# Recognizing an edge strand on an HPF/RaiA protein

The target was an HPF/RaiA family ribosome-associated protein from Aromatoleum sp., possibly a single domain of it. Its binding site comprised an exposed β-strand, the strand beside it and a neighbouring helix. All structures and binding changes here were computed, and none was measured.

Target sequence: MQLPLQIVFHGLDPSEAIEARIRAKVEKLETFHHGIMSCRVTVEQQRGHRNHDHRFNVRVDLHIPGHELAVNRNHDADVYVALRDAFNAAGRLLEDEVRQQRGAVKAHELPQHGRIARLDVDGGHGYIETPTGEEVYFSRENVIEPPFENIEVGAEVQFLLEPGKNTLLARRVTVGKHEFGA

Starting minibinder, 63 residues: MKIEEKDGELIVTLDSGKIIRIPLPDEDDYMWMIRLNPYKHELDYVFETEKGIYEGTVPYEPN

Predicted structure:
């Protein structure tokens, strides 16, 4: 790691046992990704009038080439459980990043975002503009919600790219910034 | 980037000063994960809760 590991404690005294566990977890993360530039781990204990004295928050902030990653585990009564969960999540993010760098095929399964740039209501199709300026075609058959007739130019959307084509085509188009798909 | 939880939102402040706001789950016990891709100008997020996993991507305008 290019910079020294930073370990920060808030609301509790520094603990050699916790620091040792954090260092072991960071070493394990480095086996997934050799290019970790920096890591900061923050352990916080909240205090309150009830049983909040055992509530811990663990945050892991990572810088890797080209990306910043952060993980936070809230409201856990056991700091070692919070550490385990936070570092397992950081590991999953690092593994996912490695997979994306190696293969483009899985990228078409990730939700993409864009904004409706043009609509042809009579023709039953439109175009989504991505943040990189690419235009992605979609048809009314590709719209999940709302009905195509209720879509407005400028609306933000999520979609999946159709694989295996030179022409960028969207499927499963859904309008909304509220991207918690429950 | 800087990340804080405030008023039921996850507030992400980019180095450019741009602010991205993501609604927090209405639950007491969850985990969040953030990935910032400055090349695609996208912020990916995941919330893991007892009720499920909620994820998305927020694009932002370059400079």
């Amino acid at each position: 790691m290019q910079l020294p590991l930073q370990i920060v404690f808030h609301g509790l005294d520094p603990s050699e046992a916790i620091e040792a566990r954090i260092r072991a977890k960071v070493e394990k993360l480095e086996t997934f990704h050799h290019g970790i530039m920096s890591c900061r781990v923050t352990v916080e204990q909240q205090r309150g009038h009830r049983n909040h004295d055992h509530r811990f928050n663990v945050r892991v902030d990572l810088h890797i080439p080209g990306h910043e990653l952060a993980v936070n585990r809230n409201h856990d009564a056991d700091v070692y459980v919070a550490l385990r969960d936070a570092f397992n999540a950081a590991g999953r993010l690092l593994e996912d990043e490695v997979r994306q760098q190696r293969g483009a095929v899985k990228a078409h399964e990730l939700p993409q975002h864009g904004r409706i740039a043009r609509l042809d209501v009579d023709g039953g199709h439109g175009y989504i503009e991505t943040p990189t300026g690419e235009e992605v075609y979609f048809s009314r058959e590709n719209v999940i919600e709302p009905p195509f007739e209720n879509i407005e130019v400028g609306a933000e959307v999520q979609f999946l790219l159709e694989p295996g084509k030179n022409t960028l085509l969207a499927r499963r188009v859904t309008v909304g910034k509220h991207e918690f798909g429950a | 980037m800087k990340i804080e939880e405030k008023d039921g939102e996850l507030i992400v402040t980019l180095d450019s000063g741009k602010i991205i706001r993501i609604p927090l789950p209405d639950e007491d016990d969850y985990m969040w994960m953030i990935r910032l891709n400055p090349y695609k100008h996208e912020l990916d997020y995941v919330f893991e809760t007892e009720k499920g996993i909620y994820e998305g991507t927020v694009p932002y305008e370059p400079n």

The binder's fourth strand paired with the target's backbone at Glu68, Ala70 and Asn72. Each design was compared with the reference, the best design up to that point, beginning with the starting sequence.

## 1. M31D and E48Y

Together, M31D and E48Y were predicted to be severely damaging. The binder's Met31, on strand 4, had rested against target Val71, Arg73 and Ala89, while its Glu48, on strand 5, had formed a salt bridge with Arg92. The variant could not be placed reliably. Putting a charge on a largely nonpolar patch and removing an ion pair could both have contributed.

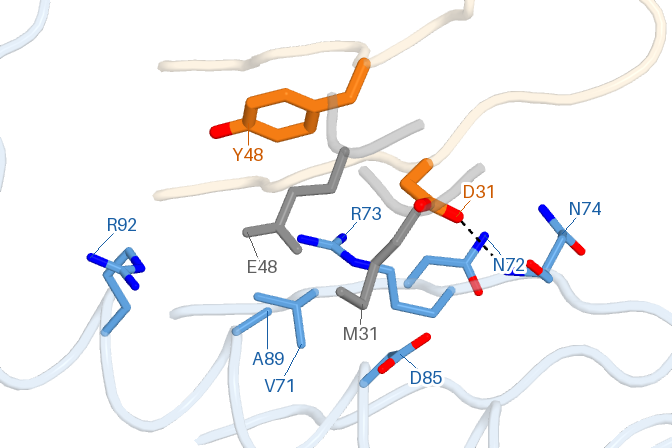
M31D and E48Y with target Val71, Arg73, Ala89 and Arg92; old side chains are gray, new ones orange and target residues blue. In every panel, a dashed line is a polar contact in that particular model; only those that persist from model to model count as bonds in the text.

## 2. L36M and E42A

The swaps L36M and E42A were predicted to be tolerated, leaving the reference unchanged. On strand 4, Met36 lost leucine's packing against target Glu68 but kept the backbone hydrogen bond, which needs no particular side chain. Position 42, on strand 5, had no lasting contact in either form.

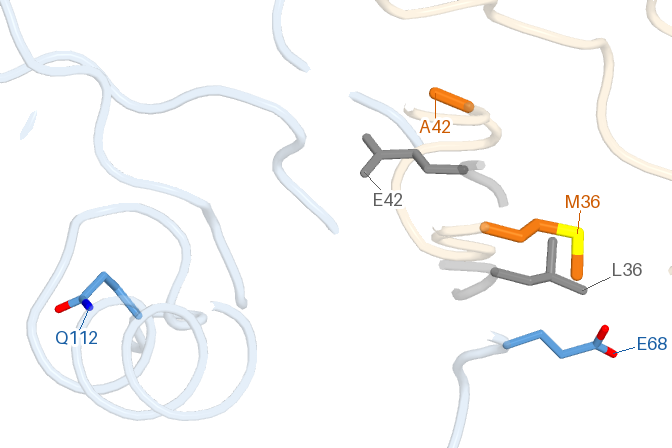
L36M and E42A with target Glu68 and Gln112.

## 3. M31R and N37M

Combining M31R with N37M, both on strand 4, was predicted to be damaging. Arg31 gave up methionine's contacts with target Val71 and Ala89 and lay against the like-charged Arg73. The pose moved, and binder Asp29 switched its salt bridge from Arg73 to Arg55. Met37 touched target His67 as asparagine had, making position 31 the likelier, though unproven, cause.

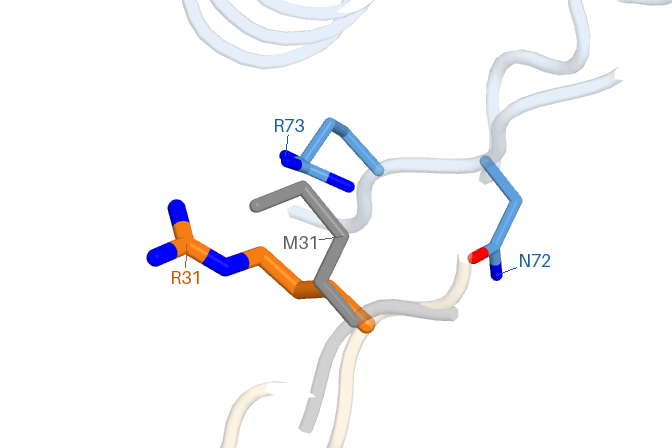
M31R with target Asn72 and Arg73, the old binder overlaid on the new pose.

## 4. Y39E

Y39E was predicted to be advantageous, and this design became the reference. The binder's loop residue Tyr39 had leaned on target Gly66, whereas glutamate found no stable partner and the pose shifted. The contacts did not explain the gain.

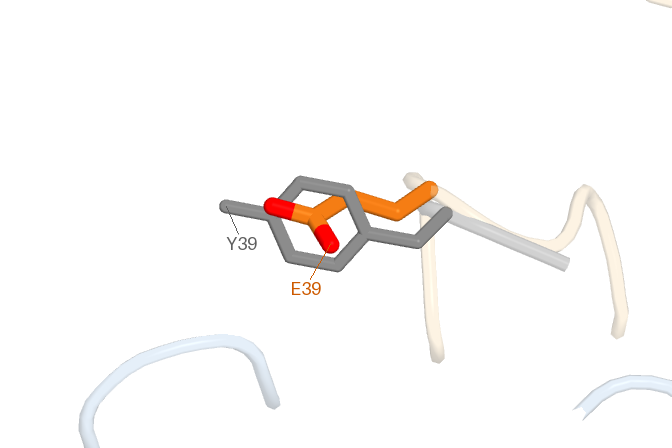
Y39E, the old binder overlaid on the new pose, with no target residue near enough to draw.

## 5. T57Q and Y60V

With T57Q and Y60V, predicted binding stayed about level, so neither was kept. Neither of these strand 6 positions engaged the target consistently before or after, which probably explained their tolerance.

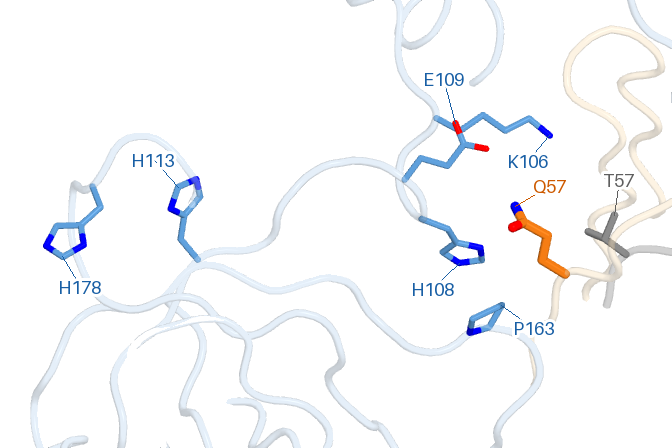
T57Q with target residues including Lys106, His108 and Glu109.

## 6. Y30R and E55N

Y30R with E55N was predicted to be neutral and was not retained. Like the tyrosine before it, the binder's loop residue Arg30 only grazed target Asn72, Arg73 and Asn74. On strand 6, Asn55 brushed target Lys165, where glutamate had made no regular contact. Such glancing encounters apparently counted for little.

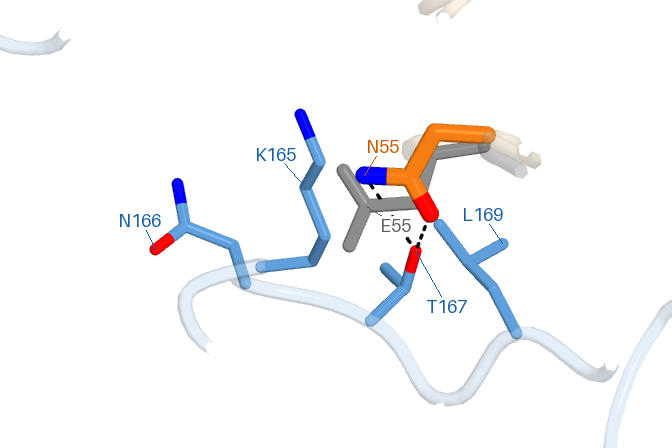
E55N with target Lys165, Asn166, Thr167 and Leu169, the old binder overlaid on the new pose.

## 7. Y30N and R35M

The pair Y30N and R35M was predicted to be tolerated, and the reference stood. The binder's Asn30 replaced a faint contact with hydrogen bonds to target Arg73 and Asn74. On strand 4, Met35 lost arginine's salt bridges to Asp96 and Glu97 and its contact with His67, settling against the hydrophobic Leu69 and Leu93. Gains and losses may have cancelled.

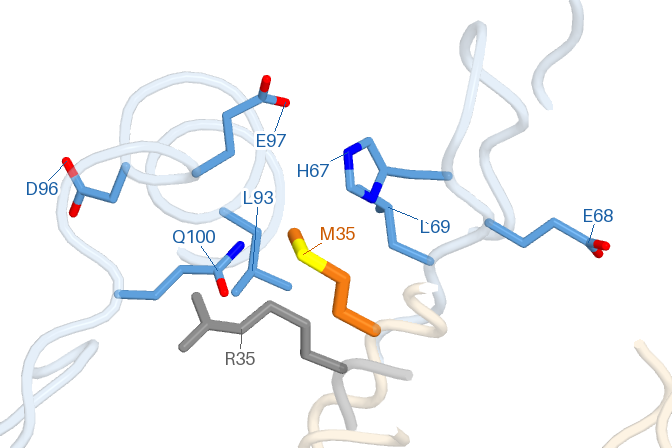
R35M with target His67, Leu69, Leu93, Asp96 and Glu97.

## 8. I3W

A damaging effect was predicted for I3W. On strand 1, the binder's Ile3 had packed against target Arg59 and made a backbone hydrogen bond to it. Tryptophan merely skimmed Arg59, Asp61 and Ala70, and binder Trp32 lost its packing on Arg59 and Val71. The larger ring probably disturbed the fit of both strands.

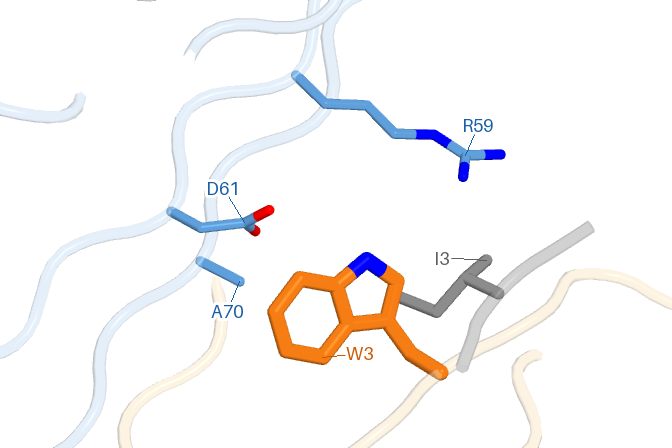
I3W with target Arg59, Asp61 and Ala70.

## 9. E5F and Y60F

E5F and Y60F were jointly predicted to be damaging. The binder's Glu5, on strand 1, had lightly touched target Asn72, and phenylalanine lost that contact. Position 60 remained uninvolved. The pose moved, but these small contact changes offered no clear explanation.

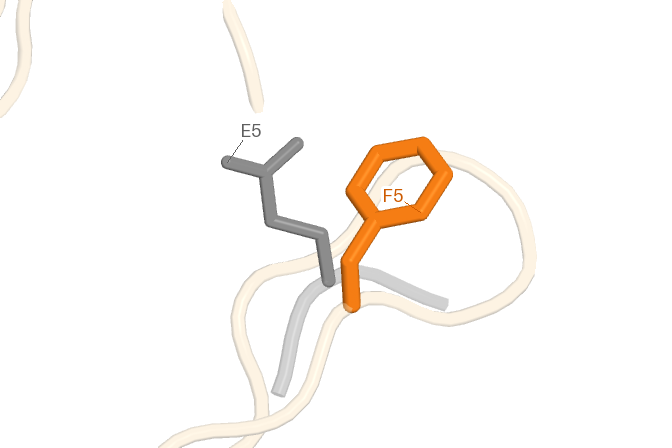
E5F, the old binder overlaid on the new pose, with no target residue close enough to show.

## 10. R21H

Predicted binding was essentially unchanged by R21H, which was set aside. Neither side chain at this strand 3 position held on to the target, so the arginine's charge seemed dispensable.

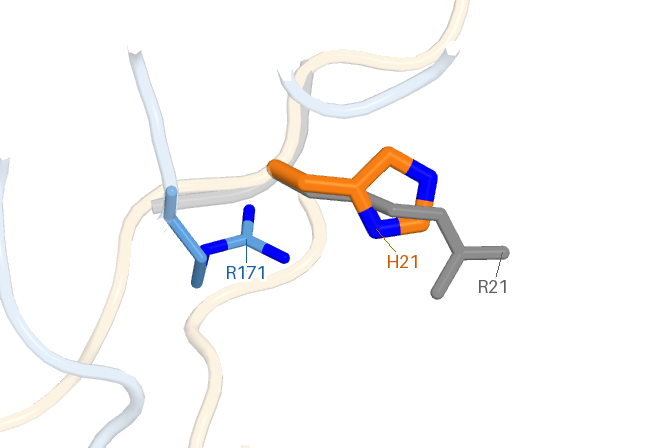
R21H with target Arg171, the old binder overlaid on the new pose.

## 11. M1Y and L36Y

Introducing M1Y and L36Y was predicted to be highly damaging. The binder's terminal Met1 and strand 4 Leu36 had both packed against target Glu68 and hydrogen-bonded to it through their backbones. No dependable pose emerged for the variant. Two aromatic rings may have crowded this spot, although neither was tested alone.

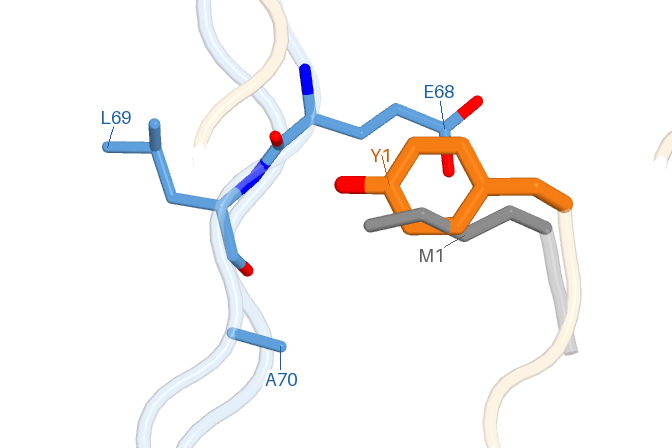
M1Y with target Glu68, Leu69 and Ala70, the variant overlaid on the earlier pose.

## 12. M31Y

On its own, M31Y was predicted to be strongly damaging. The binder's tyrosine kept contact with target Arg73 and reached Asp85, but lost Val71 and Ala89. Like the earlier designs bearing aspartate or arginine here, this suggested that the patch between strand and helix suited a flexible, nonpolar chain.

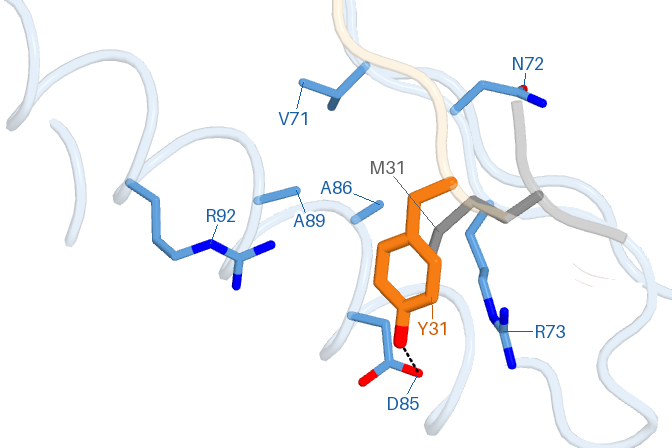
M31Y with target Val71, Arg73, Asp85 and Ala89.

## 13. D28E and E61L

The loop swaps D28E and E61L were predicted to be tolerated and were not adopted. The binder's Asp28 had made a backbone hydrogen bond to target Arg55. The longer glutamate formed a salt bridge with Arg55 and a backbone hydrogen bond to Asn74, while position 61 stayed unengaged. An exposed ion pair may add little, because it competes with water.

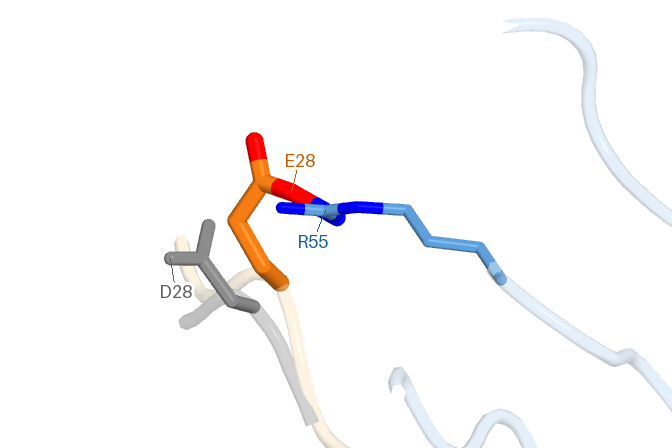
D28E with target Arg55.

## 14. D44S and E55Q

D44S with E55Q was predicted to be advantageous, giving a new reference. Each removed a negative charge, from strands 5 and 6 respectively, but neither position had a persistent target contact before or after. The pose shifted, and binder Arg35 even lost its salt bridge to Asp96. The contacts did not account for the improvement.

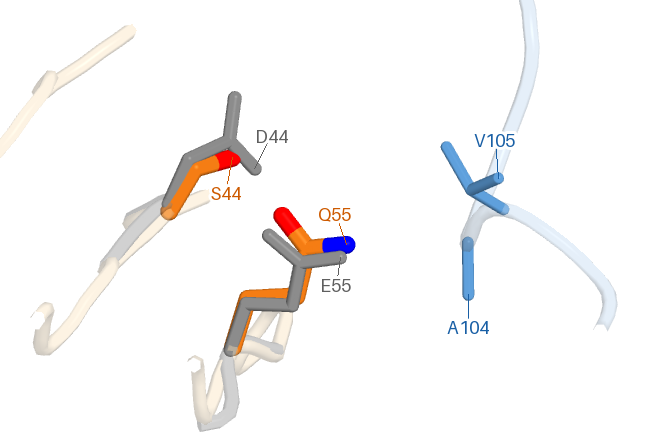
E55Q and D44S with target Ala104 and Val105, the old binder overlaid on the new pose.

## 15. P38K and P59T

The design carrying P38K and P59T was predicted to be advantageous and replaced the reference. The binder's loop residue Pro38 had scarcely reached target Gly66. Lysine, which unlike proline has a backbone NH, formed a backbone hydrogen bond with Gly66, packed against Gly66 and Glu68, and made a salt bridge to Glu68. Position 59, on strand 6, stayed out of contact. Extended strand pairing and complementary charge plausibly explained the gain, though P38K was never tested separately.

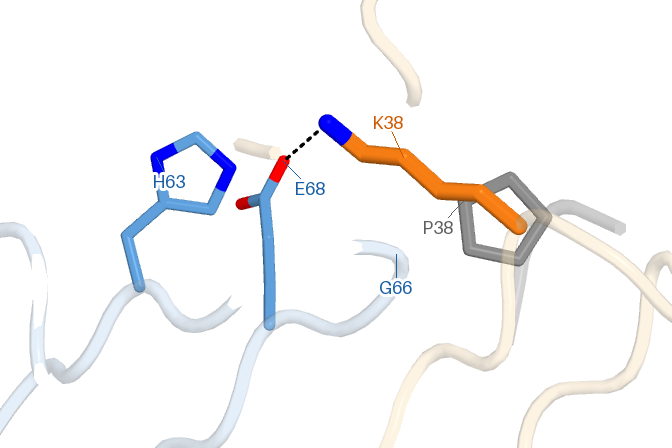
P38K with target His63, Gly66 and Glu68.

## The best design and what the target favors

The best design carried P38K, Y39E, D44S, E55Q and P59T. It had a confidently modelled interface and was predicted to bind far better than the start.

Final sequence: MKIEEKDGELIVTLDSGKIIRIPLPDEDDYMWMIRLNKEKHELSYVFETEKGIYQGTVTYEPN

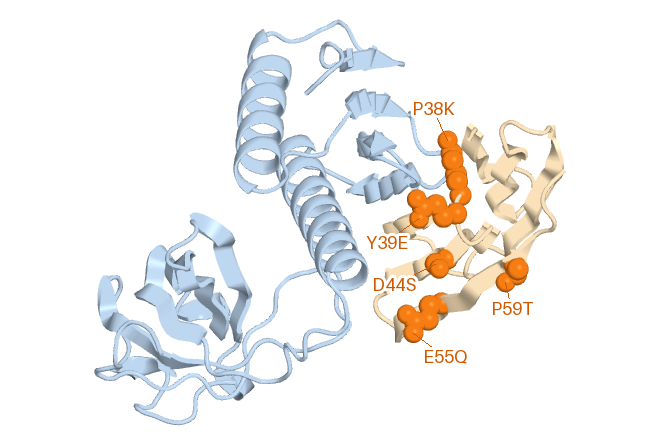
The final complex, with the target pale blue, the binder pale orange and the changed side chains as orange spheres.

The predictions favored a binder whose backbone at positions 32, 34, 36 and 38 paired with target Asn72, Ala70, Glu68 and Gly66. Flexible, nonpolar Met31 and Met33 covered the patch around target Val71, Ala89 and Leu93, while Trp32 and the compact Ile3 lay by Arg59. Around this core, binder Lys38, Asp29, Glu48 and Arg35 met opposite charges on target Glu68, Arg73, Arg92 and Glu97, although Arg35 was replaceable in one combination.

The predictions argued against aromatic or charged residues at binder position 31, tryptophan at 3, paired tyrosines at 1 and 36, and paired phenylalanines at 5 and 60. They also favored Glu39 and the Ser44–Gln55 combination, for reasons that direct contacts did not reveal.